Side-chain swaps in a minibinder against YhcF

The binder covered a largely hydrophobic helical surface of YhcF, an uncharacterized HTH-type transcriptional regulator from Bacillus subtilis, with charged residues along its rim.

Target sequence: MDNQFQSSKPIYLQIADQIFYRLVRKELLPGDKLPSVREMAIQTKVNPNTIQRTYSEMERLGIVETRRGQGTFIAEKAEIVDELKDKLTREVLEGFVKQMKELGLTKEEMLEGIKTFTEGG

Starting binder, 68 residues: SSPAARVLMEGLRRAERFWLLIHFPHFEARAAELGVEPGEEGVEPSEEERREALERLARLLEELVREQ

This is the structural model for those sequences.
Amino acid sequence: MDNQFQSSKPIYLQIADQIFYRLVRKELLPGDKLPSVREMAIQTKVNPNTIQRTYSEMERLGIVETRRGQGTFIAEKAEIVDELKDKLTREVLEGFVKQMKELGLTKEEMLEGIKTFTEGG
Amino acid sequence: SSPAARVLMEGLRRAERFWLLIHFPHFEARAAELGVEPGEEGVEPSEEERREALERLARLLEELVREQ
Repeated sequence: MDNQFQSSKPIYLQIADQIFYRLVRKELLPGDKLPSVREMAIQTKVNPNTIQRTYSEMERLGIVETRRGQGTFIAEKAEIVDELKDKLTREVLEGFVKQMKELGLTKEEMLEGIKTFTEGG
Repeated sequence: SSPAARVLMEGLRRAERFWLLIHFPHFEARAAELGVEPGEEGVEPSEEERREALERLARLLEELVREQ
């Protein structure tokens, strides 16, 4: 009920992140078939509608392709892994900077902290 | 240190862990990204590779901060 500040992500985004992470780790490869919506729902213990939403969002982003009568597949793009790393990196780091700004840190404080951190604290 | 500095340092440590996980999940992926030849699977990044990765992370973070 009061989990706004806990930074909980919607479940469908968490499932998408798990698939992205497996792609980055080469546990999934371009062209691999994902489990059906029903199968993935059983494996994750998540509502099938949530899995459908996850797959639809990944398709909108070009990460997966639905092949009629065959299922959902990881896109065959040669650069999909590098694009995912870039996307995940920017999103996480932008979120970090935004969070620090919301806590009241100034640009100067953040820049000095980054410099200190890089030099070993 | 101030409470703000402590929060920032903890956040930077989490960002560094994330960065390393993304850029060194498999030796072959790390080697290709860093322009080195693959050698042994599961080999940890060298100290130079870690330093270069941290420098790249720092530059990106500074860029993002300045865009505010």

All structures and binding effects here were computed, not measured, and may be mistaken. Residues belong to the binder unless labelled as the target's, and the parent sequence means the best design at that point.

The first design was W19->Y/L64->Y. In helix 1, W19 had touched target T89 and L93, while L64 in helix 3 lay against target L93 and E94. Predicted binding improved, and this became the parent sequence. Y19 kept only target T89, whereas Y64 added target V97. The larger ring at 64 may have covered that hydrophobic patch better, though either swap could have been responsible.

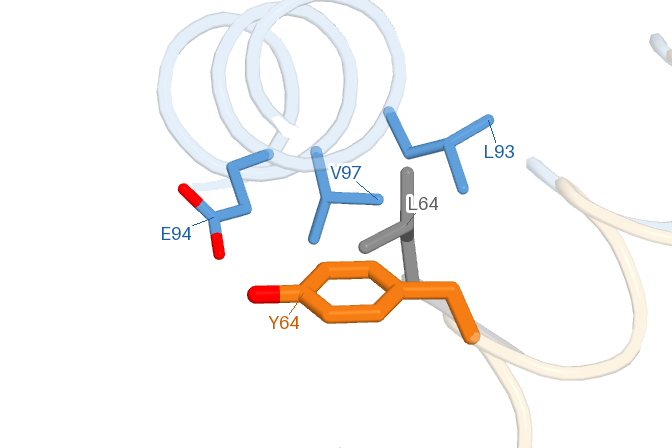
L64->Y beside target L93, E94 and V97, with the old side chain gray, the new one orange and target residues blue. Only one of the repeated predictions is pictured each time, with dashes for its possible hydrogen bonds; the description keeps to bonds found in a majority of the models.

V7->W/R13->M changed helix 1 residues that rested on target M100 and F117, respectively. The prediction was a probable loss of affinity, so the pair was dropped. M13 still met target F117, but W7 traded target M100 for L103, and M9 and L12 lost target G113. The bulky indole may have disturbed the seating of the helix.

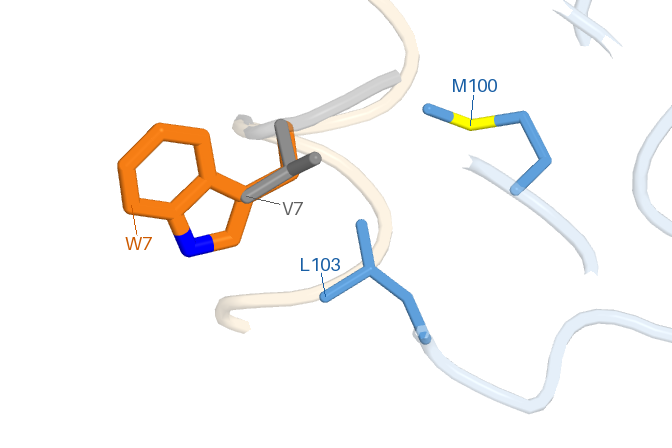
V7->W with target M100 and L103.

In E16->F/F18->Q/H26->S, E16 had leaned on target F117, F18 had grazed target V92, and loop residue H26 had just reached target R25. This variant was modelled as a stronger binder than the parent sequence and replaced it. F16 stayed on target F117, Q18 settled against target V92, and S26 met target E27 and formed a backbone-to-backbone hydrogen bond with target R25. Aromatic packing and a closer-fitting loop were both plausible contributors.

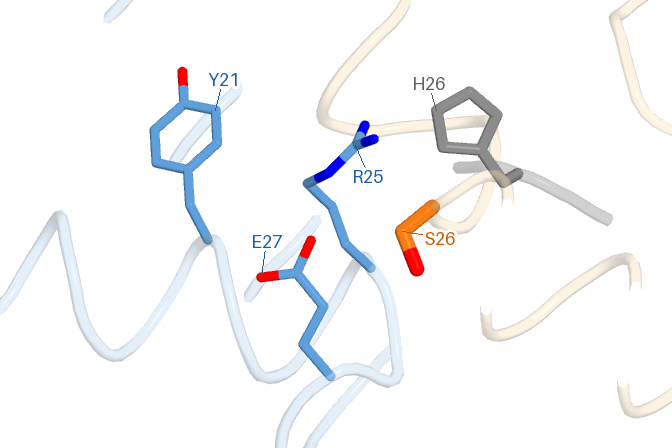
H26->S with target Y21, R25 and E27.

V65->L lengthened a helix 3 side chain lying against target K107, M110 and L111. The change did not appreciably alter predicted affinity and was not kept. L65 added target V97 and a backbone hydrogen bond to target K107, but R66 lost target L111, perhaps an even trade.

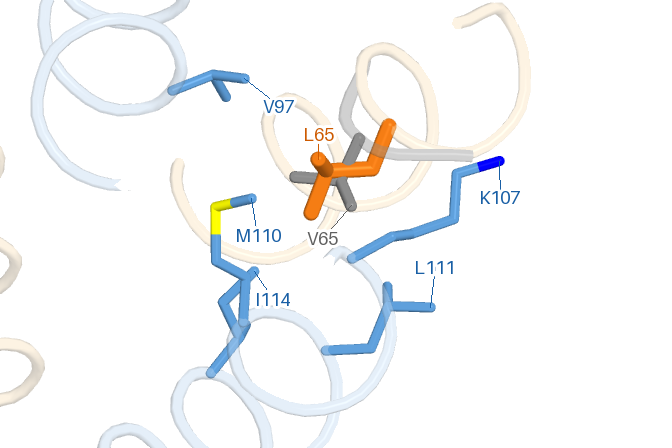
V65->L among target V97, K107, M110 and L111.

P25->D replaced a loop proline that touched target K26. Computed binding held steady, and proline stayed. D25 formed a salt bridge with that lysine while E33 lost its own, so the target's charge may simply have changed partners.

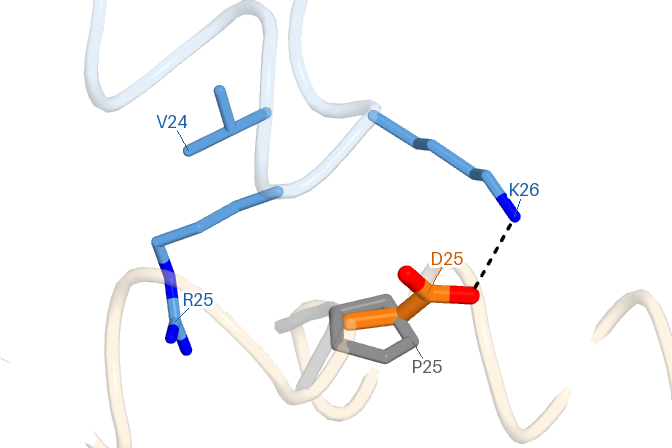
P25->D near target V24, R25 and K26.

M9->R put a charge where methionine had contacted target G113 and F117. The predicted verdict was little change, leaving the parent sequence in place. R9 kept only target F117, and F16 lost that ring. Arginine's long aliphatic stem may have partly stood in for methionine.

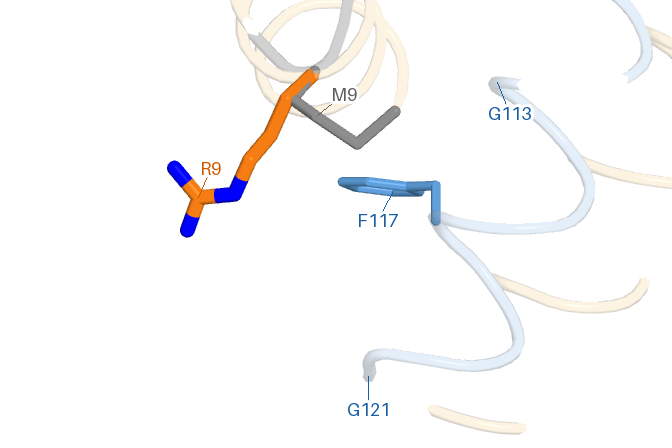
M9->R with target G113, F117 and G121.

For Q18->R/Y64->V, the old glutamine had sat on target V92 and the tyrosine on target L93, E94 and V97. Predicted affinity came out level, and neither swap was retained. R18 still reached target V92, and V64 held target L93 and V97, suggesting that a smaller hydrophobe could serve there. Q68 also gained a hydrogen bond to target K101, which may have compensated.

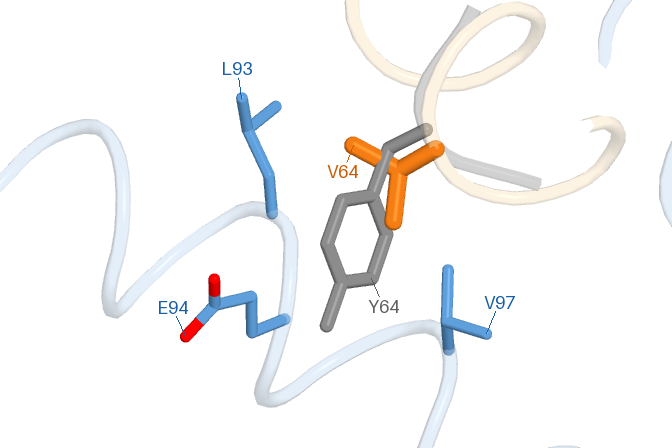
Y64->V against target L93, E94 and V97.

L20->E/L21->Y/S26->W altered the rim, where L20 had brushed target R25, L21 had touched target Y21 and R25, and S26 had engaged target R25 and E27. In modelled binding this design was about equal to the parent sequence, which stayed. The new tyrosine added a hydrogen bond to target R25, but E20 and W26 made no lasting contact, and the backbone bonds from positions 24 and 26 disappeared. The gains and losses possibly cancelled.

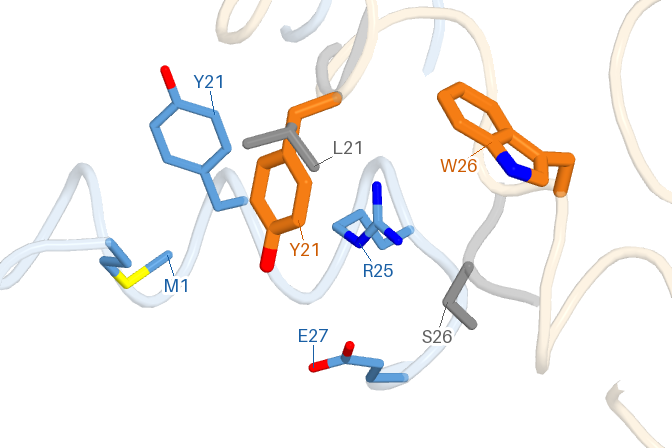
L21->Y and S26->W with target Y21, R25 and E27.

In R14->H/L61->Y/Y64->A, R14 had hydrogen-bonded to target Q99, L61 had nestled against target L93, F96 and I114, and Y64 had covered target L93, E94 and V97. Together the swaps decreased predicted affinity and were discarded. Y61 gained contacts, including a hydrogen bond to the backbone of target M110, but H14 disengaged and A64 only skimmed the surface. Those losses, or the cost of burying a hydroxyl at 61, may have outweighed the gains.

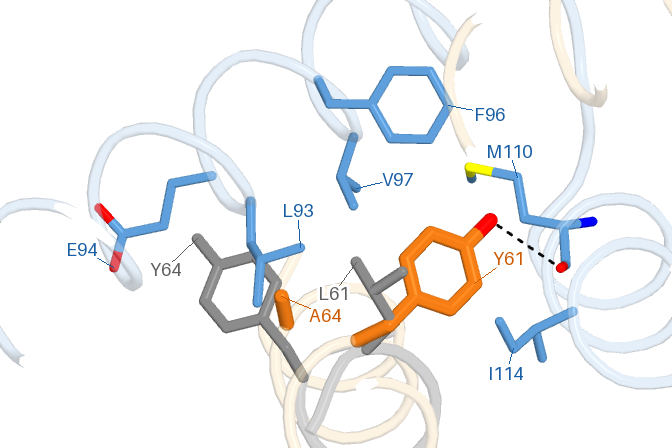
L61->Y and Y64->A with target L93, F96, V97, M110 and I114.

L8->V shortened a helix 1 residue touching target F96, M100, M110 and G113. Binding was expected to stay about the same, so leucine remained. V8 exchanged target M110 for L105 and kept the rest, apparently still suiting this greasy patch.

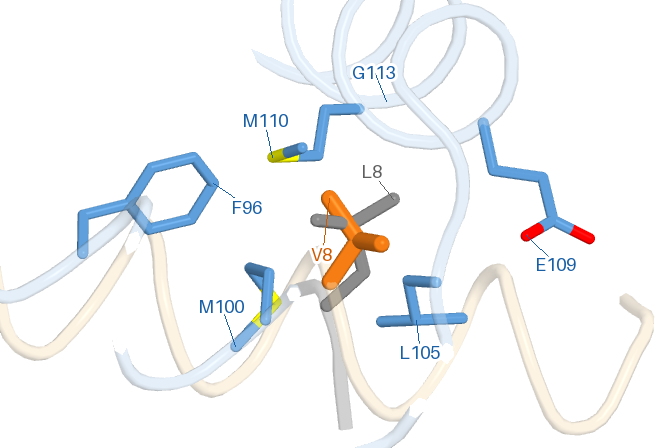
L8->V among target F96, M100, L105, M110 and G113.

R14->Y/I22->W replaced the arginine bonded to target Q99 and an isoleucine lying on target Y21, K85 and L88. The computed verdict was a tie, and the parent sequence stood. Y14 hydrogen-bonded to target Q6 instead, and W22 spread onto target V24 and T89. Meanwhile L8 lost target F96 and G113, so extra coverage at one end of the helix may have cost packing at the other.

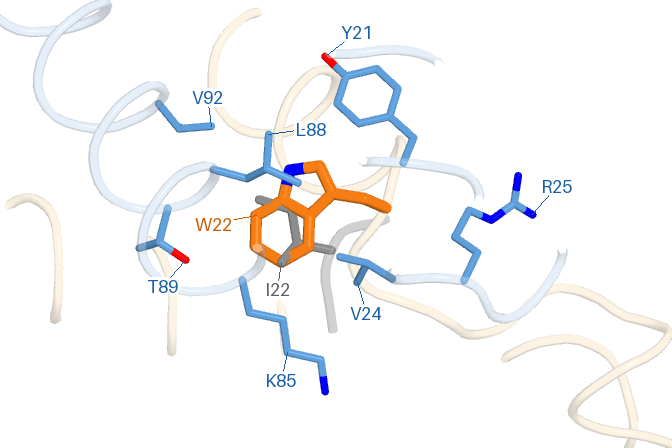
I22->W with target Y21, V24, K85, L88 and T89.

F27->P changed a helix 2 residue that had no consistent contact with the target. It gave a predicted affinity gain and entered the parent sequence. P27 only grazed target R25, so the contacts did not explain the result. Proline restricts the backbone and might have steadied the adjoining loop.

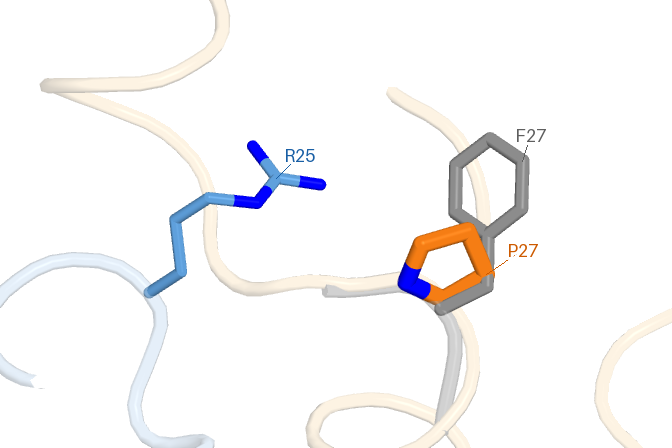
F27->P near target R25.

L21->E/S26->K swapped two residues that both touched target R25 and made backbone hydrogen bonds with it, with L21 also on target Y21 and S26 on target E27. This design was predicted to bind more weakly than the parent sequence and was set aside. Those contacts survived, and K26 even added a salt bridge to target E27. Glutamate may have been costly to desolvate against the target's tyrosine, and L8 lost target F96, but the cause remained unclear.

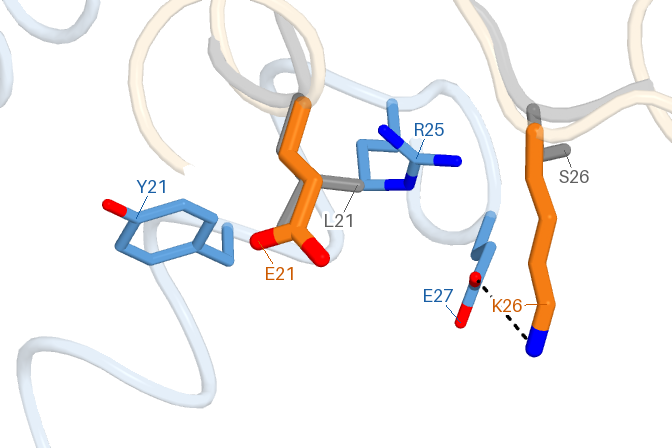
L21->E and S26->K with target Y21, R25 and E27.

L8->W/Y19->Q/I22->S spanned helix 1. L8 had contacted target F96, M100, L105, M110 and G113, Y19 target T89, and I22 target Y21, K85 and L88. The combination sharply decreased predicted affinity and was not carried forward. W8 added target I114 and Q19 hydrogen-bonded to target T89, but S22 kept only target Y21. V7 also lost target M100, and L12 lost target I114. Crowding by tryptophan and the loss of hydrophobic bulk at 19 and 22 could each have contributed.

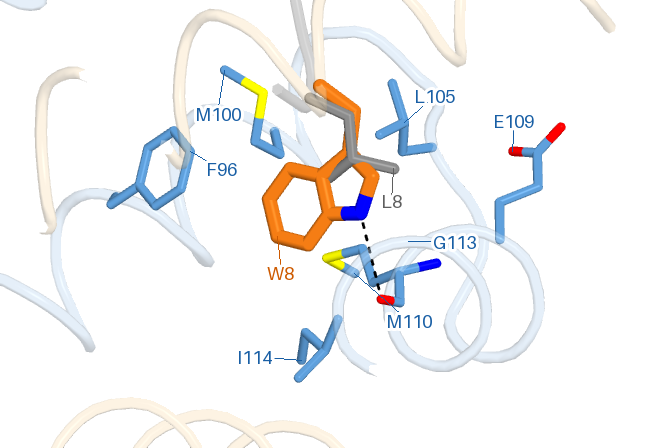
L8->W among target F96, M100, L105, M110, G113 and I114.

In R13->S/I22->V/A58->R, R13 had rested on target F117, I22 on target Y21, K85 and L88, and A58 in helix 3 on target T118. Modelled binding held level, and the parent sequence was kept. S13 and V22 preserved their partners, suggesting valine was hydrophobic enough at 22. R58 hydrogen-bonded to the backbone of target I114 and F117, perhaps offset by M9 and F16 losing target F117.

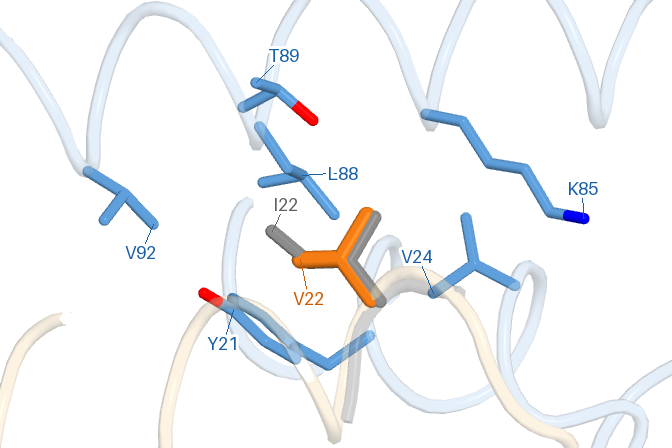
I22->V with target Y21, K85 and L88.

The best design overall carried E16->F/F18->Q/W19->Y/H26->S/F27->P/L64->Y. It was predicted to bind far better than the start, with a confidently modelled interface.

Final sequence: SSPAARVLMEGLRRAFRQYLLIHFPSPEARAAELGVEPGEEGVEPSEEERREALERLARLLEEYVREQ

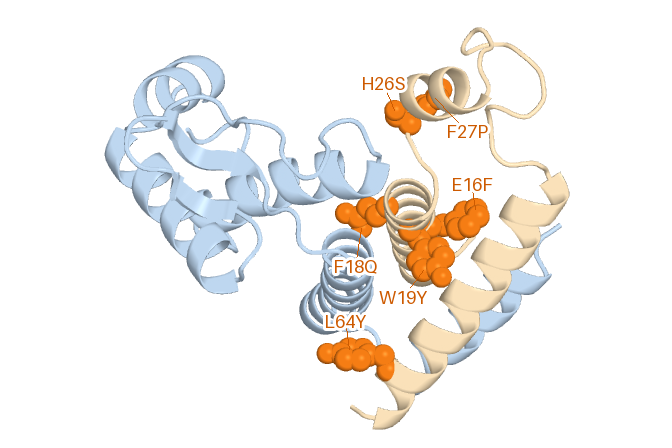
The final complex, with the target pale blue, the binder pale orange and side chains that differ from the start as orange spheres.

For this target, the predictions favored a hydrophobic core of L8, L12 and L61 around target F96, with M9 and F16 on target F117 and V65 against target M110 and L111. Beside it, they favored Y19 on target T89, a hydrophobe at 22 against target Y21 and L88, and a side chain at 64 large enough to cover target L93 and V97. Valine was tolerated at 8, and alongside other swaps at 22 and 64. At the rim, the preferred arrangement was an uncharged residue at 21 and a loop hydrogen-bonding through its backbone to target R25, with S26 followed by P27.

The predictions argued against tryptophan at 8 and probably at 7, serine at 22, alanine at 64, and the charged pair at 21 and 26, though each appeared only in combined swaps. Extra salt bridges or hydrogen bonds were no guarantee of better predicted binding.